The target is a Bet v I/Major latex protein domain-containing protein from Populus, or possibly one domain of it: MALKLEPPKKRSRASPFEIGSGFLLWLFKALFVDAAEVMPQALPQAIKSIAILEGDGGPGTIKQTYFGDGQYVASLEERTDAIDKENLSYAYTVFEGDALANTYEKIFNESKIEASPDRGSVCKTSTTYYTVGNMDAKADEIKDGQEKQMGLFKAIETYL

The starting design is an 85-residue minibinder: SMFRFFAAMAALKSIYDIAETDPDLAEKLYDAYEDFFNDVIEDIEENGVEEDGLTEEEVEESVQDIRNAREAAREAIEEYKEEQQ

The predicted pose of the binder on its target:
């Protein structure tokens, strides 16, 4: 029998089961479209509940997230700005809540899910902070928010 | 249909990963889950448009991903059973 060589590579989280177009679509739905159902189940200590205050889930929908007991931020409100299932992109604006403090008028977020041969599914996020008046954005708060977003993505990915 | 889709893919990934070290166990697990995989495919095909908000093309993509995962798991099981001989 000829030697059957397994290529030198590890079986990692980036397996072929996580880069198919169906899988990416369902991941997009779980993270953004159906977040009100998924987040409290996946992260019950971090997310107590998400309420749909207005709208049907499409652009213009208003959601209010209630964070778990002991979190620094009690709640926030966000508006869905855009949903693009073909490109797996989602945009929303946080316009009210403790996370804005007296520093930010609003925080705009765009996210896109893509396949990566090295990493499986990847969520790329761009966040824009709009300050009140001439106040400057605080780098520590921006980095903390980005780390929390990455942590939420990882927790959902693990839950699913 | 969302949690069932992910449950099916997770089970298939687990079977695929087990096949390298214990292909006989992977095969038994695959056989035990086969009806579940069929039920998930059927659920997406019958309910994906109306209950999950998918287009017909997105239904086909979802089902095809499960089918590809089933094939990958079966191929891994066969491969490693041959290596044990």
């Amino acid at each position: 029998m000829a030697l059957k060589l397994e290529p030198p590579k590890k079986r990692s989280r980036a397996s072929p089961f996580e880069i198919g177009s169906g899988f990416l679509l369902w991941l997009f739905k779980a993270l953004f479209v159906d977040a009100a159902e998924v987040m409290p189940q996946a992260l019950p200590q971090a997310i107590k509940s998400i309420a749909i205050l207005e709208g049907d889930g499409g652009p213009g929908t208003i959601k209010q997230t209630y964070f778990g007991d002991g979190q620094y931020v009690a709640s926030l409100e966000e508006r869905t700005d855009a949903i693009d299932k073909e490109n797996l992109s989602y945009a929303y604006t946080v316009f009210e809540g403790d996370a804005l403090a007296n520093t930010y008028e609003k925080i705009f977020n765009e996210s896109k899910i893509e396949a990566s041969p090295d990493r499986g599914s990847v969520c790329k996020t761009s966040t824009t902070y709009y300050t009140v008046g001439n106040m400057d954005a605080k780098a520590d708060e921006i980095k903390d928010g980005q780390e929390k977003q990455m942590g939420l993505f990882k927790a959902i990915e693990t839950y699913l | 249909s969302m949690f069932r889709f992910f449950a099916a893919m997770a089970a298939l990934k687990s079977i695929y990963d087990i096949a390298e070290t214990d292909p006989d166990l992977a095969e038994k697990l695959y056989d035990a889950y086969e009806d579940f995989f069929n039920d998930v495919i059927e659920d997406i095909e019958e309910n994906g448009v109306e209950e999950d908000g998918l287009t017909e093309e997105e239904v086909e993509e979802s089902v095809q991903d499960i089918r590809n995962a089933r094939e990958a798991a079966r191929e891994a099981i066969e491969e490693y059973k041959e290596e044990q001989q």

The site centres on a target helix bearing Phe23, Trp26, Leu27 and Lys29, with Phe17 in the preceding loop and Lys85, Tyr159 and Leu160 nearby. The binder's first helix lays Met2, Phe3, Phe5 and Phe6 against this largely hydrophobic surface. Its second helix and the following loop reach target Trp26 and Lys29, and its third helix adds polar contacts. All structures and outcomes described here are computed, and none has been measured. Each variant is compared with the reference, the best design so far, which is initially the starting sequence. Mutations always refer to the binder.

The variant p.Lys28Arg is predicted to be harmless, though no improvement. This second-helix position keeps its positive charge, and neither side chain makes lasting contact with the target. The reference keeps lysine.

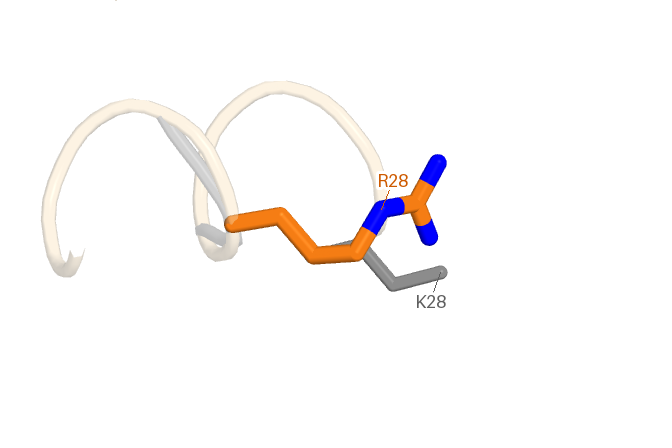
The site of p.Lys28Arg, with the old binder overlaid on the new pose, shows the old side chain in gray and the new in orange; target residues, blue in close-ups, are too distant to appear. These views use one predicted model apiece and draw its polar contacts as dashes; the text follows the consensus of the predictions, so the two can differ.

With p.Met2Glu/p.Ile44Asp/p.Leu54Ile/p.Glu61Gln, the design is expected to be a much weaker binder and is dropped. In the reference, Met2 lies against target Trp26, Lys29, Ala30, Asp34 and Val38, while binder Ile44 and Leu54 also meet that tryptophan. The variant cannot be placed reliably, so its contacts are unknown. Bringing carboxylates to a hydrophobic patch is a plausible cost, but no single mutation can be blamed.

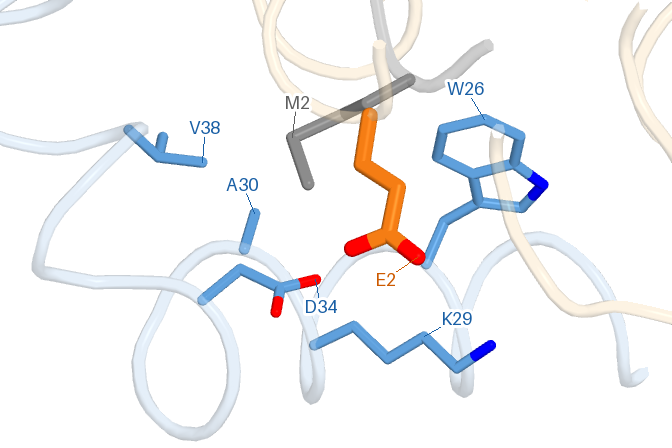
The p.Met2Glu mutation is shown with target Trp26, Lys29, Ala30, Asp34 and Val38.

The combination p.Gly48Ala/p.Glu61Ala/p.Gln64Ala/p.Ala76Arg is predicted to stabilize the complex and becomes the reference. Position 61 only grazes target Ser21 and Gly22 before and after, and the other three stay off the interface. Binder Ile44 even loses its contact with target Trp26, so the contacts do not explain the gain. Alanine favors helix formation and may steady the second and third helices.

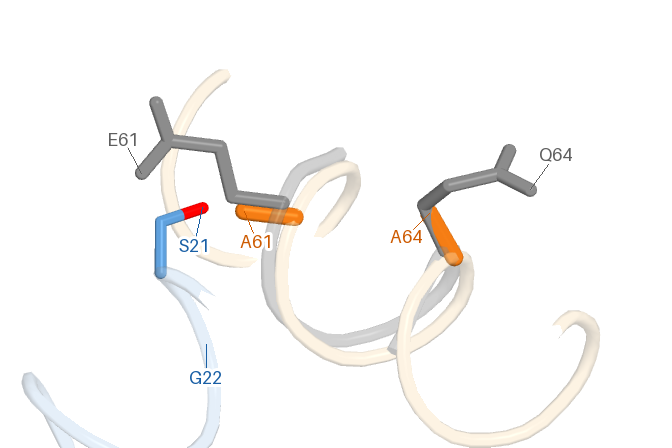
Mutations p.Glu61Ala/p.Gln64Ala appear beside target Ser21 and Gly22.

The pair p.Asp17Asn/p.Ser62Gly is predicted to be harmful and is not kept. Binder position 17 has no persistent target contact in either form. Ser62, in the third helix, rests against target Trp26 and hydrogen-bonds to it, whereas glycine only brushes that residue and target Gly22. Binder Asp52 also stops packing against the tryptophan, among other shifts. The lost hydrogen bond and a flexible glycine within a helix are likely causes.

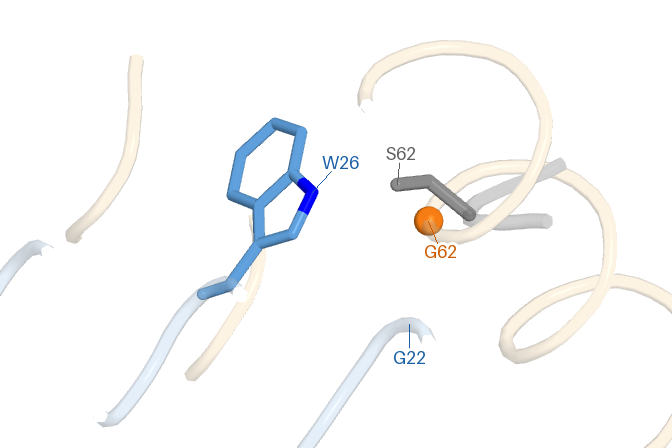
The p.Ser62Gly site is drawn with target Gly22 and Trp26.

For p.Ser1Gln/p.Lys13Gln/p.Glu58Val/p.Ala61Leu, the prediction is a strongly destabilized complex, and the reference stands. There, Ser1 touches target Trp26, Lys13 lies on target Ser15 and Phe17, and Glu58 forms a salt bridge with target Lys85. Removing Lys13 might ease repulsion from nearby target Arg13, but any such benefit is outweighed. With no dependable model of the bound variant, the cause remains open.

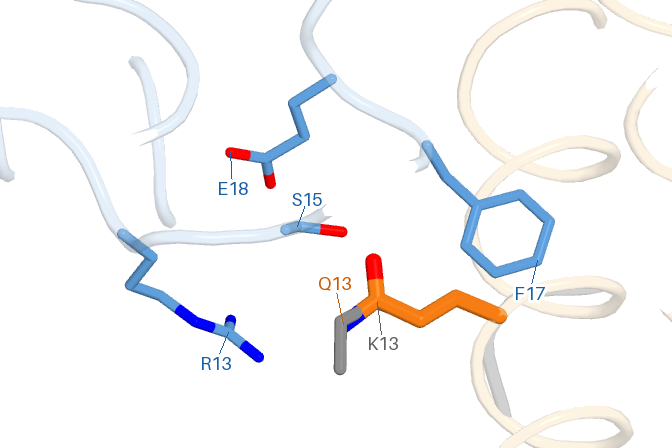
The p.Lys13Gln mutation, overlaid on the earlier design's pose, is shown with target Arg13, Ser15, Phe17 and Glu18.

On its own, p.Tyr33Lys is predicted to be helpful, and it is carried forward. Neither residue at this second-helix position engages the target consistently, so the contacts offer no explanation. An effect on the binder's own fold or overall charge is possible.

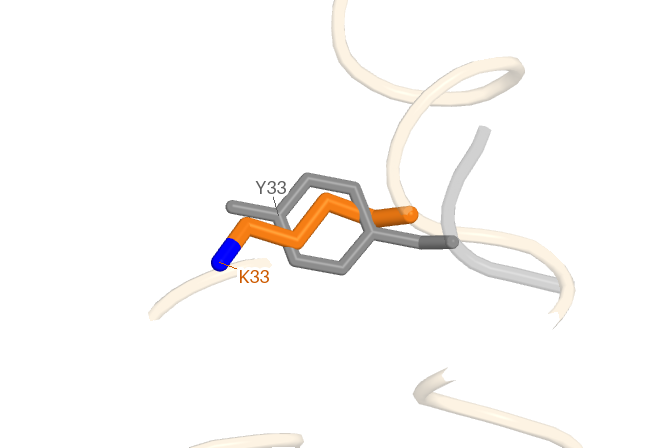
The p.Tyr33Lys site is shown with no target residue near enough to draw.

Introducing p.Glu58Asn is expected to leave binding about the same. Asparagine preserves the third helix's packing against target Leu25 but gives up the salt bridge to target Lys85, while binder Ala61 settles against target Ser21. The bridge therefore seems dispensable, as exposed ion pairs often are. The reference retains Glu58.

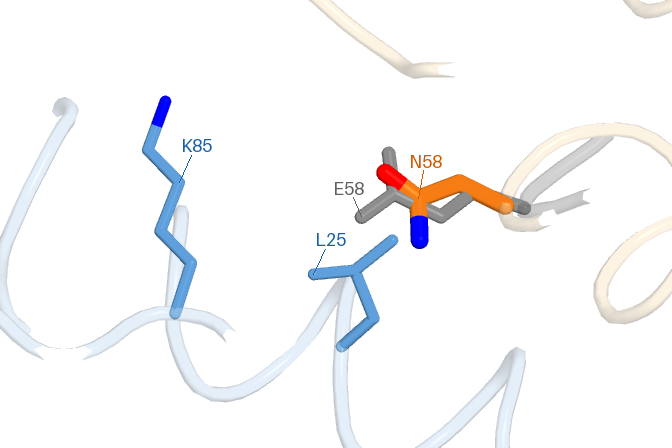
Target Leu25 and Lys85 are drawn around p.Glu58Asn.

The p.Phe6Leu variant is expected to be a far weaker binder and is set aside. Phe6 projects from the first helix into a cluster of target Phe23, Trp26, Leu27 and Leu160, and with leucine no convincing bound arrangement emerges. Since leucine is also hydrophobic, this pocket probably needs the size and flat aromatic face of phenylalanine.

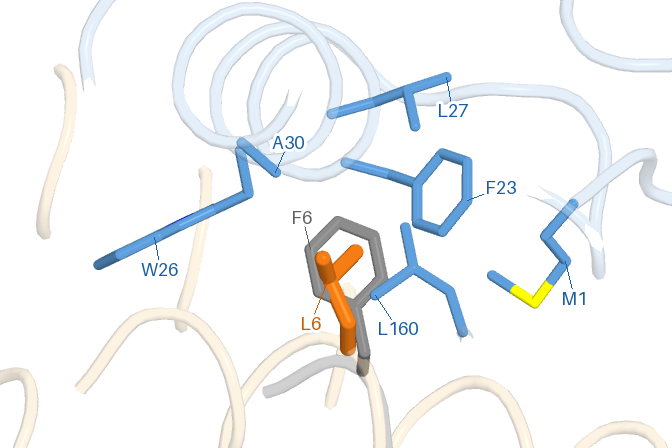
The p.Phe6Leu mutation is shown among target residues including Phe23, Trp26, Leu27 and Leu160.

Together, p.Phe6Tyr/p.Leu12Glu/p.Asp52Gln/p.Gly53Met are predicted to be very harmful, leaving the reference unchanged. Tyr6 still meets target Trp26 and Leu160 but loses target Phe23 and Leu27, perhaps because its hydroxyl suits the nonpolar pocket poorly. Gln52 adds a hydrogen bond to target Lys29, Met53 makes a backbone hydrogen bond to target Lys85, and Glu12 leans on target Phe17. These additions do not rescue the design, and the damage cannot be assigned to position 6 alone.

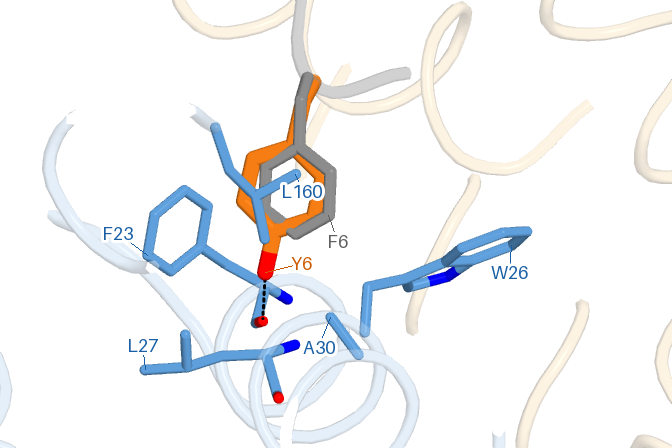
The p.Phe6Tyr mutation appears with target Phe23, Trp26, Leu27, Ala30 and Leu160.

The variant p.Met2Tyr/p.Ala72Trp is predicted to destabilize the complex and is not adopted. Tyr2 keeps methionine's neighbours and adds a hydrogen bond to target Asp34. In the third helix, Trp72 covers target Pro16 and Phe17, where alanine scarcely reached the latter. The richer contacts do not account for the loss, although one or both rings may be too bulky.

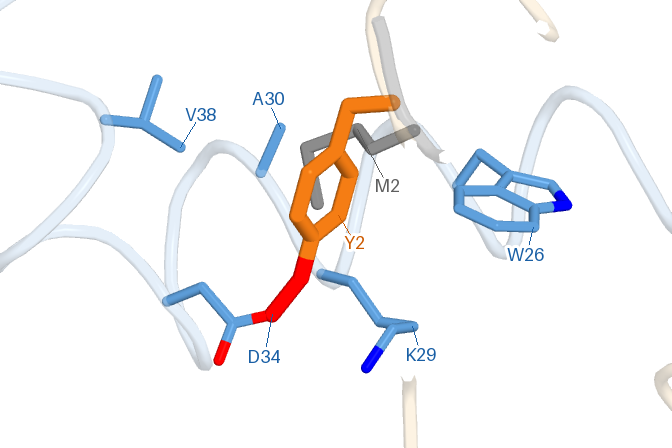
Target Trp26, Lys29, Ala30, Asp34 and Val38 surround p.Met2Tyr.

Combining p.Met2Phe/p.Tyr16Glu/p.Glu20Gln/p.Asp52Gly is expected to give a much weaker binder, so none is retained. Phe2 occupies methionine's patch and also reaches target Val38, Glu16 hydrogen-bonds to the backbone of target Phe17, and position 20 remains off the interface. Gly52 keeps the backbone hydrogen bond to target Lys29 but has no side chain to rest on target Trp26. That loss may contribute, though the mutations are not separated here.

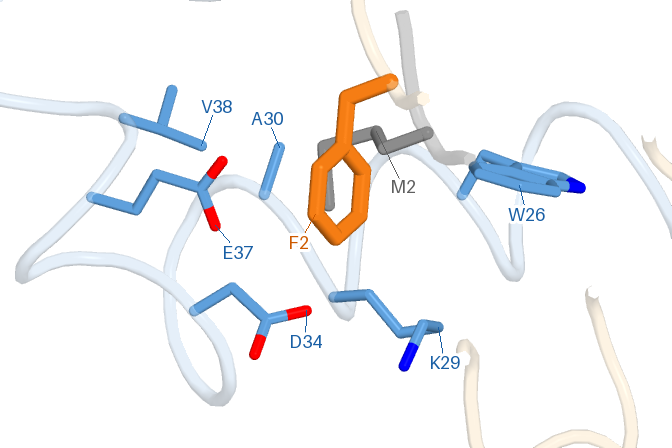
The p.Met2Phe site is shown with target Trp26, Lys29, Ala30, Asp34, Glu37 and Val38.

By itself, p.Asp52Leu is predicted to destabilize the complex severely, and aspartate stays. At this position near the end of the second helix, both residues contact target Trp26 and make the backbone hydrogen bond to target Lys29. The contacts thus leave the drop unexplained. The carboxylate may complement the lysine's charge or help shape the turn out of the helix.

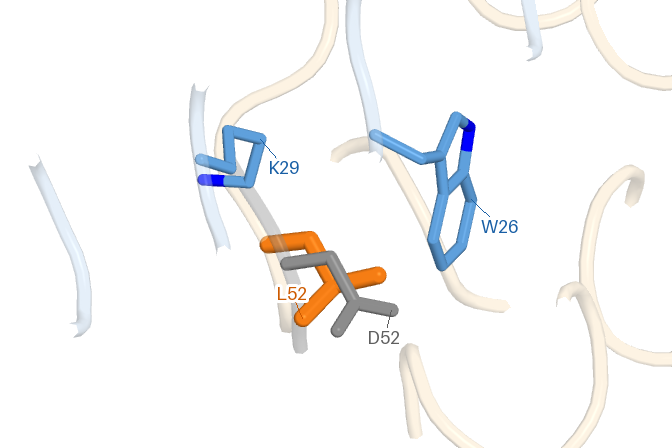
The p.Asp52Leu mutation is drawn beside target Trp26 and Lys29.

The mutation p.Ala10Val is predicted to be harmful and is discarded. Neither residue holds a stable contact with the target, so the effect is probably indirect. Valine is larger, β-branched and less comfortable in a helix, and it may disturb the first helix, which carries much of the interface.

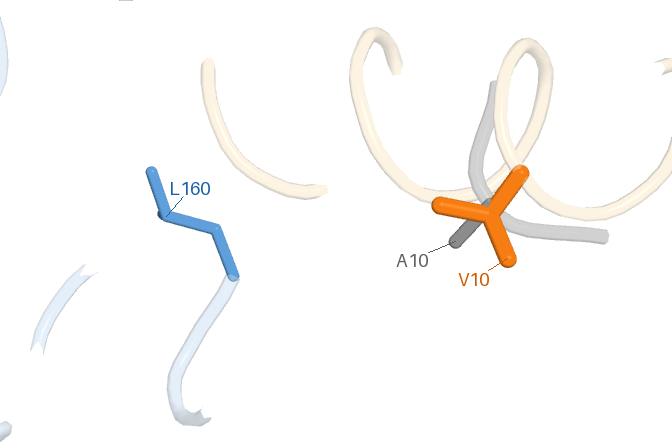
The p.Ala10Val site appears with target Leu160.

With p.Asp52Thr, a far weaker binder is expected, and the reference holds. The backbone hydrogen bond to target Lys29 survives, but packing against target Trp26 goes, and binder Met2 loses touch with the lysine. Leucine keeps that packing and also fares badly, as do the combinations containing glutamine or glycine here. The likeliest common factor is the loss of aspartate's particular charge and geometry.

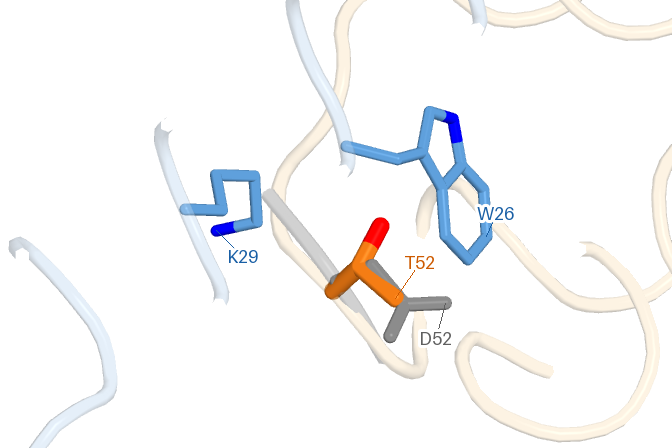
Target Trp26 and Lys29 are shown next to p.Asp52Thr.

The pair p.Leu12Ala/p.Asp17Asn is expected to make a stronger binder and becomes the reference. Leu12 only skims target Phe17, whereas Ala12 packs against it, suggesting that a smaller side chain lets the ring approach the first helix. Binder Asn17 makes no regular target contact. It also appeared in the unfavorable pairing with p.Ser62Gly, but neither of the present mutations is tested alone, so the credit belongs to the pair.

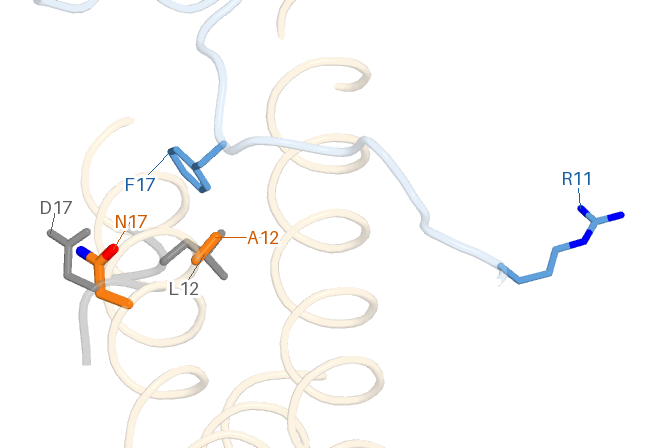
Mutations p.Leu12Ala/p.Asp17Asn are drawn with target Arg11 and Phe17.

The p.Met2Val variant is predicted to be harmless, with no clear gain, so methionine remains. Valine keeps target Trp26, Ala30 and Asp34 as neighbours and exchanges target Val38 for Lys29. Binder Phe3 picks up the Val38 contact, while binder Ala12 loses target Phe17. A compact aliphatic residue seems sufficient at position 2.

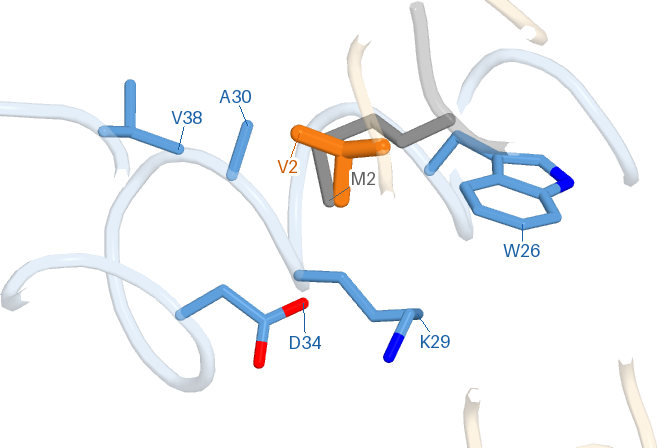
The p.Met2Val mutation is shown with target Trp26, Lys29, Ala30, Asp34 and Val38.

The best design overall carries p.Leu12Ala/p.Asp17Asn/p.Tyr33Lys/p.Gly48Ala/p.Glu61Ala/p.Gln64Ala/p.Ala76Arg. It is expected to be a much stronger binder than the start, although confidence in its modelled interface is only moderate. Its sequence is: SMFRFFAAMAAAKSIYNIAETDPDLAEKLYDAKEDFFNDVIEDIEENAVEEDGLTEEEVEASVADIRNAREAARERIEEYKEEQQ

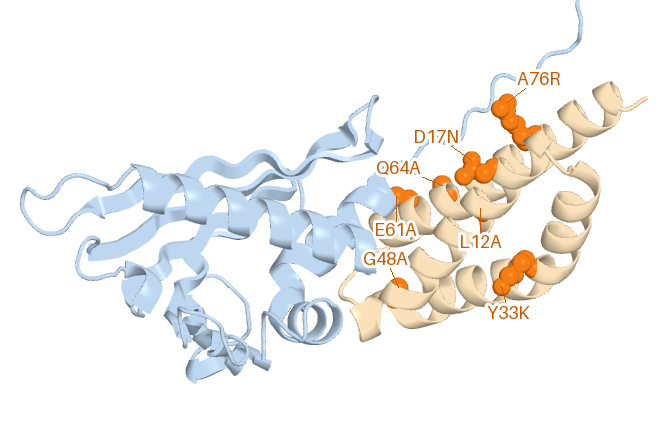
The whole final complex has the target in pale blue, the binder in pale orange and the side chains that differ from the start as orange spheres.

The predictions favor a binder that covers target Phe23 and Trp26 with a hydrophobic helix face. They prefer phenylalanine at binder position 6, methionine or valine at 2, and aspartate at 52 beside target Trp26 and Lys29. Binder Ser62, which hydrogen-bonds to the tryptophan, is probably worth keeping, while the Glu58 salt bridge appears optional. Binder Phe3, Phe5, Met9 and Asp65 also carry the interface, the last by hydrogen-bonding to the target backbone, but their alternatives are untested.

The predicted gains come from the rim and beyond, through Lys33 and through combinations that include alanine at 12, beside target Phe17, and at other helical positions. The predictions argue against replacing binder Phe6 or Asp52 and against valine at 10. Less certainly, because the evidence comes from combined mutations, they also disfavor glycine at 62, acidic residues at 2 or 44, and aromatic rings at 2.